# Reshaping a nanobody's contacts with FAD:protein FMN transferase

The surface this nanobody covered in the models of a Pseudomonadota FAD:protein FMN transferase was mostly loops, with short stretches of helix and strand. It mixed small and nonpolar residues with arginines and aspartates. All structures and binding effects described here were computed, and none was measured.

Target sequence: MRRRQFVAAAGVLLTTLACASQGDGQLRARAARDGAVRVIVTLAIPGPKPPPEDAIRDAQERLIGALRGMRYADLRRFRSLPQLALTAGPDALEVLLTSPQVAAVAADSLAQPMAPGSR

Starting nanobody: QVQLVESGGGLVQAGGSLRLSCAASERTFSISSMGWFRQAPGKEREFVAAIDLSGGSTDYADSVKGRFTISRDNNKNTISLQMNSLKPEDTAVYYCAAINPFGPTSSVSNVWHWGQGTQVTVSS

The predicted pose of the binder on its target:
């Protein structure tokens, strides 16, 4: 079910969008404002869970191919997880957010919150 | 609006060492390559060292390889430059830089934001 809490889309919903979610709109706004946004991308890989490593690699290569000519940097491939981490410009981010090869896009918040006091 | 704050400059004898630090905002630090450039009097600003977001890729000007080490602390949103075996030709104002992640790190034209600079003077 694709039902979403539309508090994010109407009056109170607008404030919920701004507060509650690392949703697509917040990522787009960050990329437009800053010229880039750091993201973790989860790939949509059909078949067994967890996917075999060759399926992960092949899916990563297909998505990277779809980003050809777009602005991205600092790409990291995960060998055993169906994920990529990268710094995305607005054009790359739009491909990531609209691709059927992508199950989820999230801000890469793990780069920050591991301050020594937050273990 | 974006502020990069250098520290650690000073006067040192040839053969000595200094460590420079630069603090950046979390937002700048999370999306930029970071680096150091320097400018001696009457000369163009030149690349010294750069480090990518992960800290896994570093680059150095040939004139400083083996003597200088750039490092990145994502918990403190700082980069540092350890400068060893300093020479009088290392005398310059050193600038922290937040660098466009989509272009070459060694180009002045790809720097998004500059620090105010810190003076390093190496006496013979």
């Amino acid at each position: 079910m694709r039902r979403r809490q539309f508090v994010a889309a109407a009056g109170v919903l607008l404030t919920t969008l701004a507060c509650a979610s690392q949703g697509d709109g917040q990522l787009r706004a960050r990329a437009a404002r800053d010229g880039a946004v750091r993201v973790i991308v989860t790939l949509a890989i059909p078949g067994p869970k967890p996917p075999p490593e060759d399926a992960i690699r092949d899916a990563q290569e297909r998505l990277i191919g779809a980003l050809r000519g777009m602005r991205y940097a600092d790409l990291r491939r995960f060998r055993s997880l169906p994920q990529l981490a990268l710094t995305a410009g607005p054009d790359a981010l739009e491909v990531l957010l609209t691709s059927p090869q992508v199950a989820a896009v999230a801000a890469d918040s793990l780069a920050q919150p591991m301050a020594p006091g937050s273990r | 609006q974006v502020q990069l704050v250098e520290s650690g400059g000073g006067l040192v004898q040839a053969g000595g060492s200094l460590r420079l630090s630069c603090a950046a905002s979390e937002r700048t630090f999370s999306i930029s390559s970071m680096g150091w450039f320097r400018q001696a009097p009457g000369k163009e600003r030149e690349f010294v060292a750069a480090i990518d977001l992960s800290g896994g890729s570093t680059d150095y000007a040939d004139s400083v390889k083996g003597r200088f080490t750039i490092s990145r602390d994502n918990n403190k949103n700082t980069i540092s430059l350890q400068m060893n075996s300093l020479k009088p030709e290392d005398t310059a104002v050193y600038y922290c830089a937040a660098i466009n992640p989509f272009g070459p790190t060694s180009s002045v034209s790809n720097v998004w934001h500059w620090g105010q600079g810190t003076q390093v003077t190496v006496s013979s």

Numbering runs sequentially along each chain, without an antibody numbering scheme. Each mutant was built on and compared with the baseline, the best design up to that point.

## The three loops at the target surface

The first mutant combined L53Y in CDR2 with F102L in CDR3. L53 had rested against target R38 and D74, while F102 lay across target A36, R71, Y72, A73 and T87 through G89. The pair seemed to diminish predicted affinity. No reliable pose emerged. Losing a broad aromatic face at 102 or adding bulk at 53 could each have been responsible.

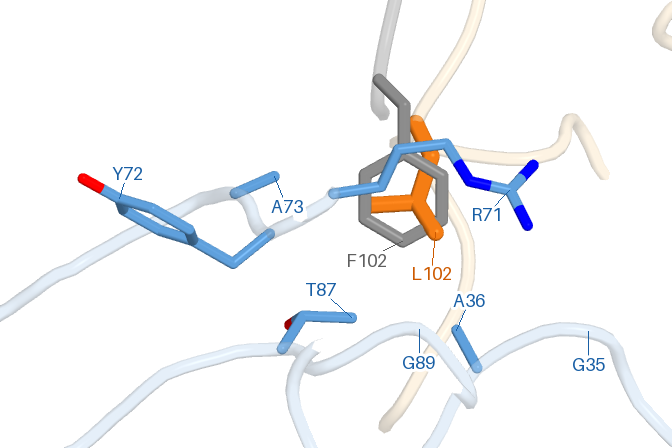
F102L is shown near target A36, R71, Y72 and T87, with the old side chain gray, the new one orange and target residues blue. Each close-up shows one of several predicted models, with close polar atoms joined by dashes; the text counts only contacts that most of the models share.

T28I replaced a CDR1 threonine that had no steady contact with the target. The models marked it as probably a neutral change, and it was not kept. Isoleucine found no partner either, although binder F102 lost touch with target A88.

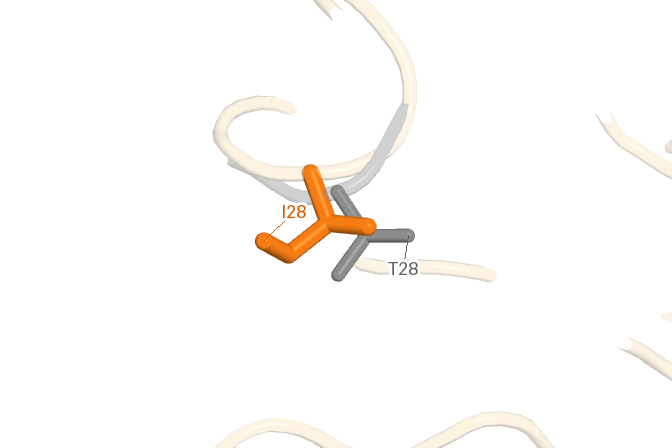
T28I is shown with no target residue close enough to draw.

Next came E26G in CDR1 with L53I. E26 had no consistent partner, and L53 touched target R38 and D74. This variant was predicted to bind worse. Its placement was uncertain; glycine may have loosened CDR1, or isoleucine's branch near the backbone may have fitted poorly.

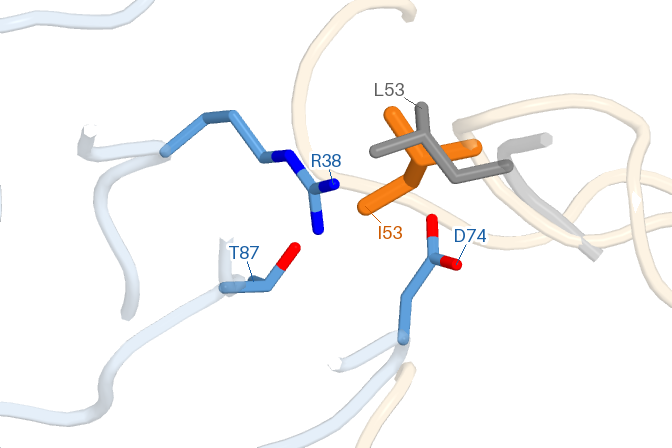
L53I is shown beside target R38, D74 and T87.

R27L in CDR1 was paired with P101T in CDR3. R27 had formed a salt bridge with target D34, close to the like-charged target R33, and P101 had grazed target A73 and T87. The replacements seemed to diminish modelled affinity sharply. No dependable pose remained. The mutant gave up both a charge pair and a proline that may have stiffened CDR3, so the cause was unresolved.

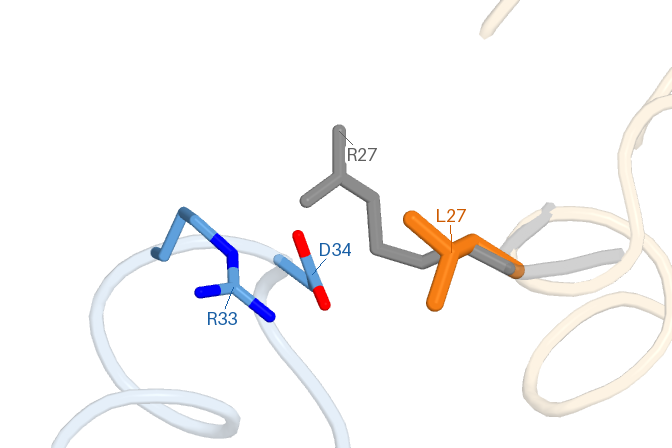
R27L is laid onto the earlier pose beside target R33 and D34.

## CDR1 and the surface around target T87

F29L shrank a CDR1 side chain that made no lasting target contact. By prediction this was probably a better binder, and it became the baseline. L29 made no steady contact either, but binder S30 gained a backbone hydrogen bond to target T87, and binder I31 now leaned on that threonine. Binder D52 no longer sat close to the like-charged target D74. Meanwhile, binder R27 lost its salt bridge and approached target R30. The smaller residue perhaps let the loop settle differently, with a net benefit.

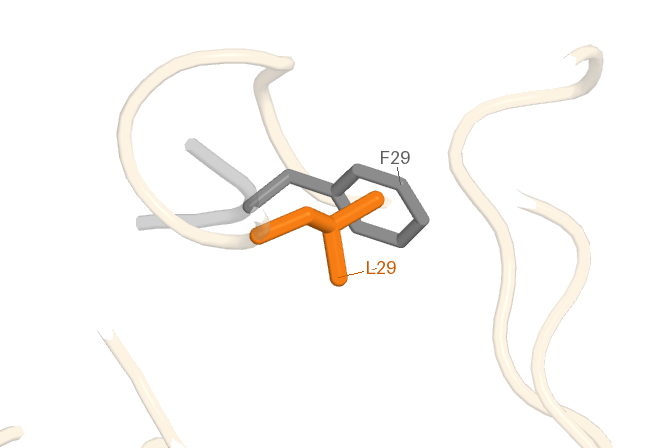
F29L is shown with no target residue within drawing range.

S30R was then combined with F102W. Besides its bond to target T87, S30 had touched target R38, while F102 covered target A36, R71 through A73, and G89. The variant was expected to bind far worse. It could not be placed with confidence. Arginine beside target R38 may have been repelled, and tryptophan may have outgrown the phenylalanine's site.

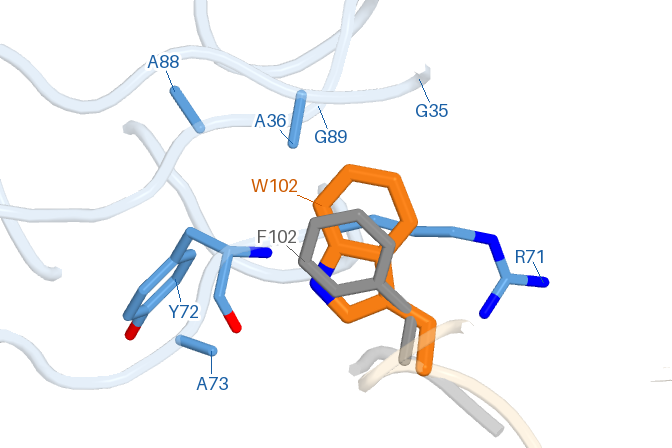
F102W is laid onto the earlier pose among target A36, R71, Y72, A73 and G89.

L53K put a positive charge where leucine now lay against target A73, D74 and T87. It seemed to diminish predicted affinity greatly. No convincing pose formed, despite the chance of pairing with target D74. Leucine's compact, nonpolar shape probably mattered more here than an opposite charge.

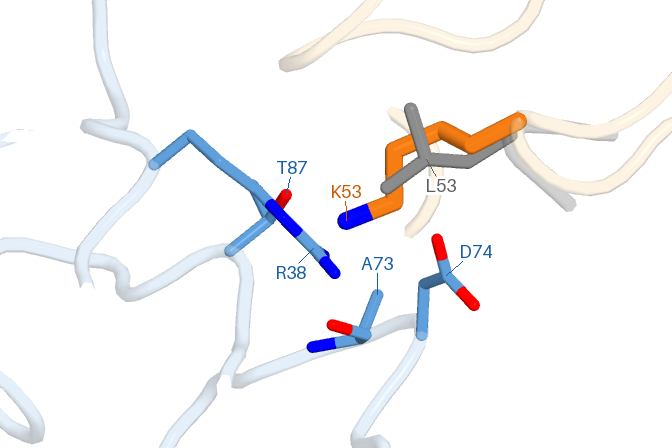
L53K is laid onto the earlier pose near target R38, A73, D74 and T87.

E26R and I31F changed CDR1 together. E26 had only brushed target S109 and A111, whereas I31 nestled against target D34, A36, V37 and T87. The models pointed to a much worse binder. They gave no trustworthy pose. A ring at 31 may have crowded the site, and the charge reversal at 26 may have been unwelcome on an arginine-bearing surface.

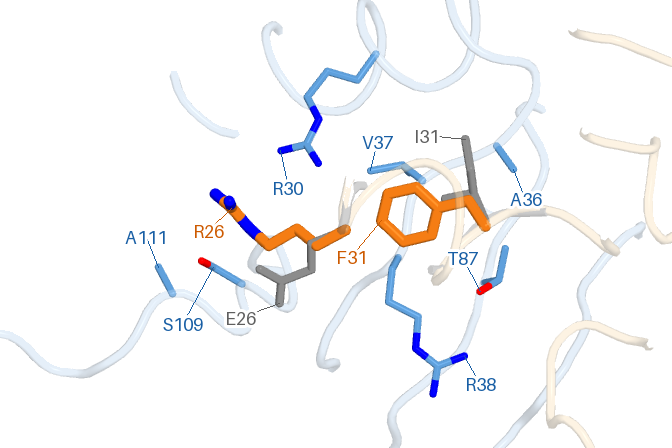
I31F and E26R are laid onto the earlier pose near target R30, A36, V37, T87 and S109.

## Contacts around target D74 and L110

L53A and W112N made two side chains smaller. L53 had contacted target A73, D74 and T87, and W112 in CDR3 had covered target G35. The variant was predicted to bind worse. A53 only skimmed target D74, T87 and L110, and N112 held no steady contact. Binder R27 regained its salt bridge, but binder S30 and I31 lost target T87, and binder D52 returned to target D74. Reduced nonpolar packing was a plausible cause.

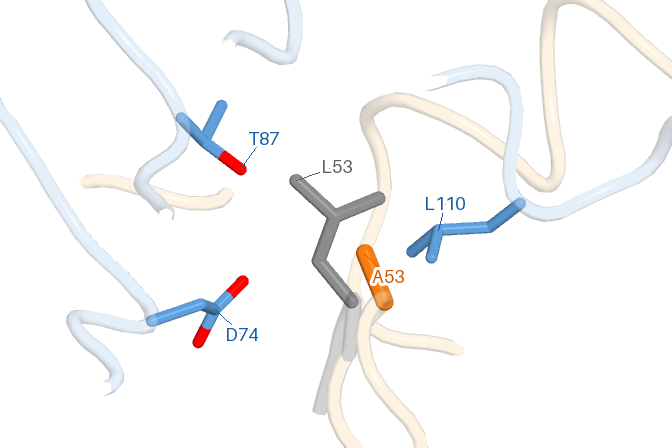
L53A is shown near target D74, T87 and L110, with the old binder laid onto the new pose.

S30I came with D52N in CDR2. S30 had touched target R38 and bonded to target T87, while D52 lacked a steady partner. The pair seemed to enhance predicted affinity and was carried into the baseline. I30 spread across target R38, D108, S109 and L110, and N52 formed a hydrogen bond with target D74. Binder R27 recovered its salt bridge, and binder L53 shifted from target A73 and T87 toward R38. Broader packing and a neutral partner for the aspartate could both have helped, but neither was tested alone.

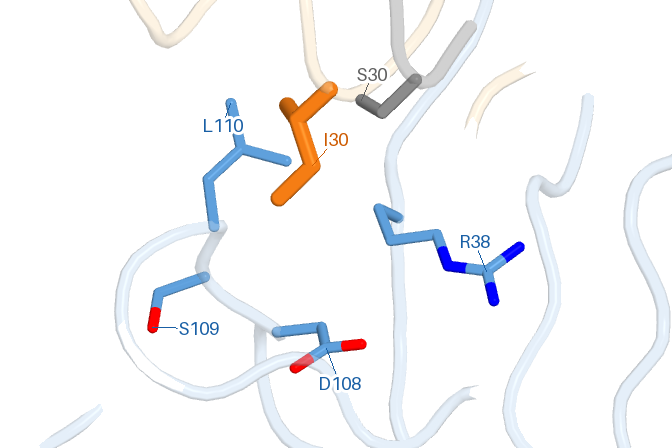
S30I is shown beside target R38, D108, S109 and L110.

N52S and L53P altered neighbors in CDR2. N52 had bonded to target D74, and L53 had pressed against target R38 and D74. The computed verdict was probably a much worse binder. No pose was well supported. Serine may have been too short for the bond, and proline may have distorted the loop.

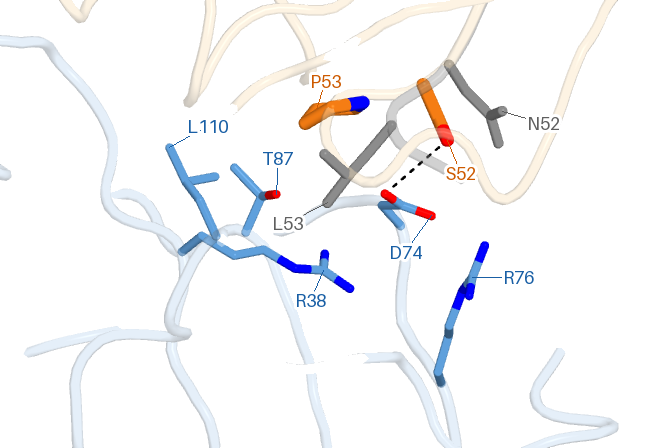
L53P and N52S are shown near target R38, D74, R76, T87 and L110.

T28I was tried on this baseline too, where T28 still had no regular partner. The variant was predicted to bind about as well and was set aside. I28 made no steady contact, though binder I31 regained target T87.

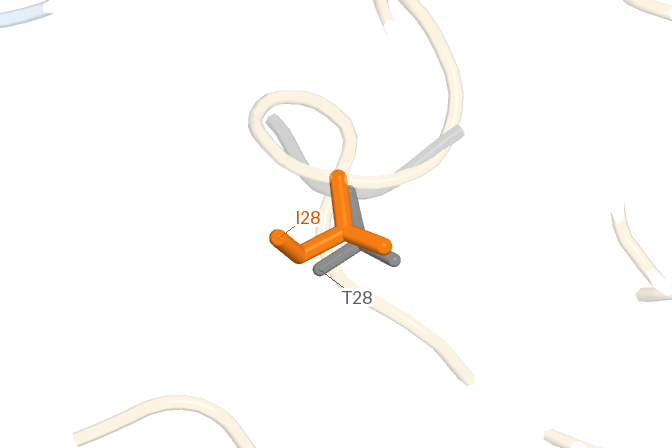
T28I is shown without target residues, none being near enough.

E26Y was joined with W112S. E26 now lay against target L110 and hydrogen-bonded to its backbone, and W112 still covered target G35. The replacements seemed to diminish modelled affinity severely. The complex had no reliable arrangement. Tyrosine may have failed to reproduce the glutamate's bond, while serine offered little surface to replace tryptophan.

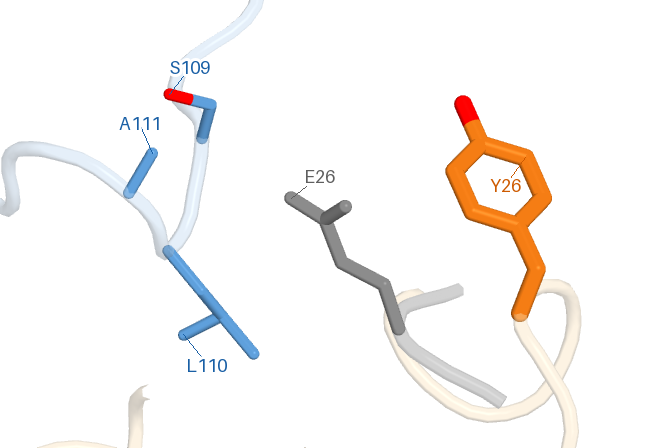
E26Y is laid onto the earlier pose beside target S109, L110 and A111.

I30E and N52Y replaced the isoleucine spanning target R38 and D108 through L110 and the asparagine bonded to target D74. By prediction, this was probably a far worse binder. E30 made only a backbone hydrogen bond to target T87, and Y52 had no steady partner. Binder S54 gained a bond to the backbone of target D74, but binder L53 traded target R38 for T87, and framework N74 left target L110. Lost packing, an acid near target D108 and the missing asparagine bond could all have contributed.

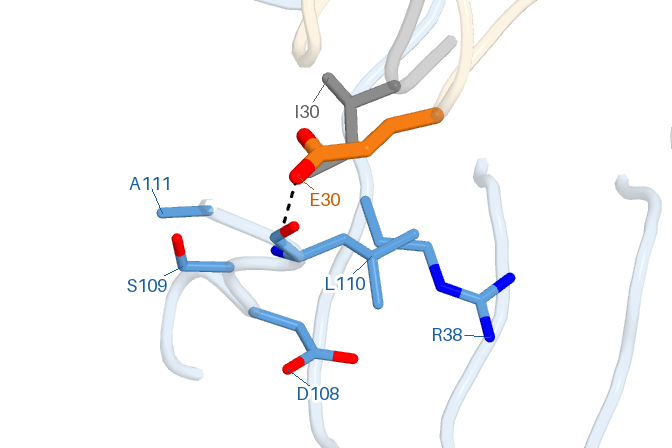
I30E is shown near target R38, D108, S109, L110 and A111.

## The rim and its neighboring contacts

T28I was next paired with T105R in CDR3. Neither threonine had touched the target consistently. The variant was predicted to bind better, and both replacements entered the baseline. Neither new side chain made a steady contact, so contacts did not explain the gain. Because T28I alone had been neutral on the same baseline, T105R or the combination was the likely source.

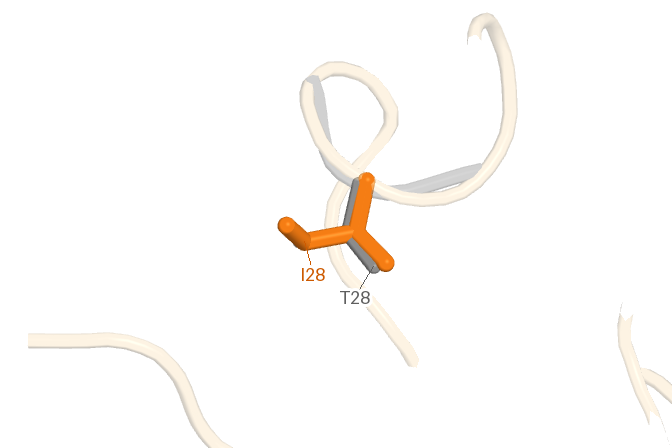
T28I is shown with no target residue close enough to appear.

E26S was combined with L53F. E26 had hydrogen-bonded to target S109 and the backbone of target L110, while L53 sat against target R38 and D74. The pair seemed to diminish predicted affinity. S26 lost both bonds and only grazed target L110. F53 kept the leucine's partners and reached target L110 too, but that extra contact apparently did not offset the pair's costs.

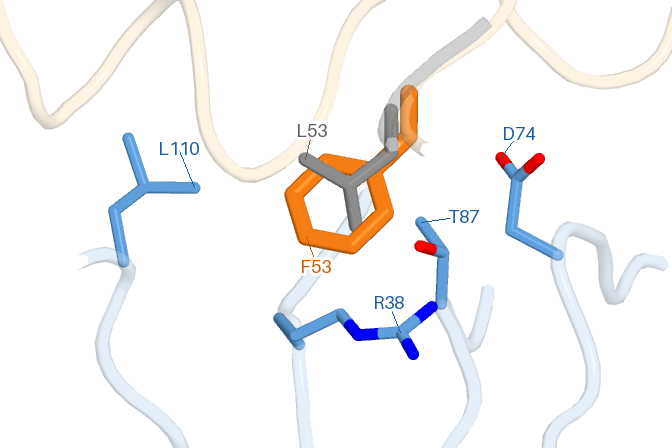
L53F is shown beside target R38, D74, T87 and L110.

## What this surface favors

The best design carried T28I, F29L, S30I, D52N and T105R. It was predicted to bind far better than the starting nanobody, with a confidently modelled interface.

Final nanobody: QVQLVESGGGLVQAGGSLRLSCAASERILIISSMGWFRQAPGKEREFVAAINLSGGSTDYADSVKGRFTISRDNNKNTISLQMNSLKPEDTAVYYCAAINPFGPRSSVSNVWHWGQGTQVTVSS

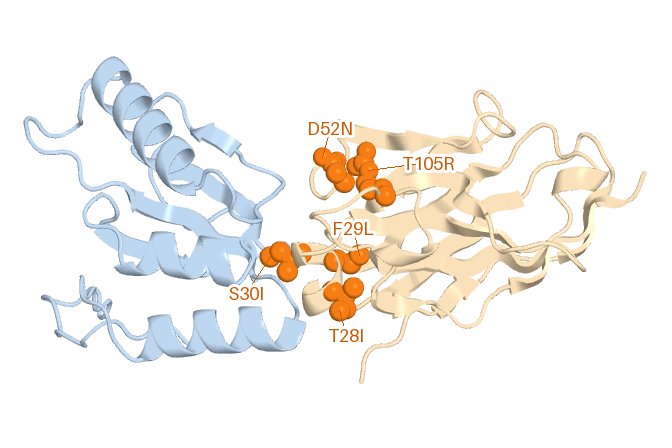
The final complex shows the target in pale blue, the binder in pale orange and side chains that differ from the start as orange spheres.

The predictions favored a CDR1 that combined polar anchors with aliphatic packing. Binder E26 supplied hydrogen bonds to target S109 and L110, and binder R27 paired with target D34. Binder I30 covered target R38 and D108 through L110, while binder I31 fitted against target D34, A36, V37 and T87.

Elsewhere, the models favored leucine at binder 53 against target R38 and D74, phenylalanine at 102 across the patch around target Y72 and T87, and tryptophan at 112 over target G35. Framework N74 added contact with target L110. Neutral asparagine at binder 52 accompanied a gain, although its bond to target D74 was not among the final design's contacts. Leucine at 29 and, less certainly, arginine at 105 appeared to help indirectly.

The clearest thing to avoid was lysine at binder 53. The predictions also disfavored mutants with a charge at 30, larger rings at 31 or 102, small residues at 112, or any other replacement tried at 26 or 53. Those warnings came from paired replacements, so they applied less firmly to each position alone.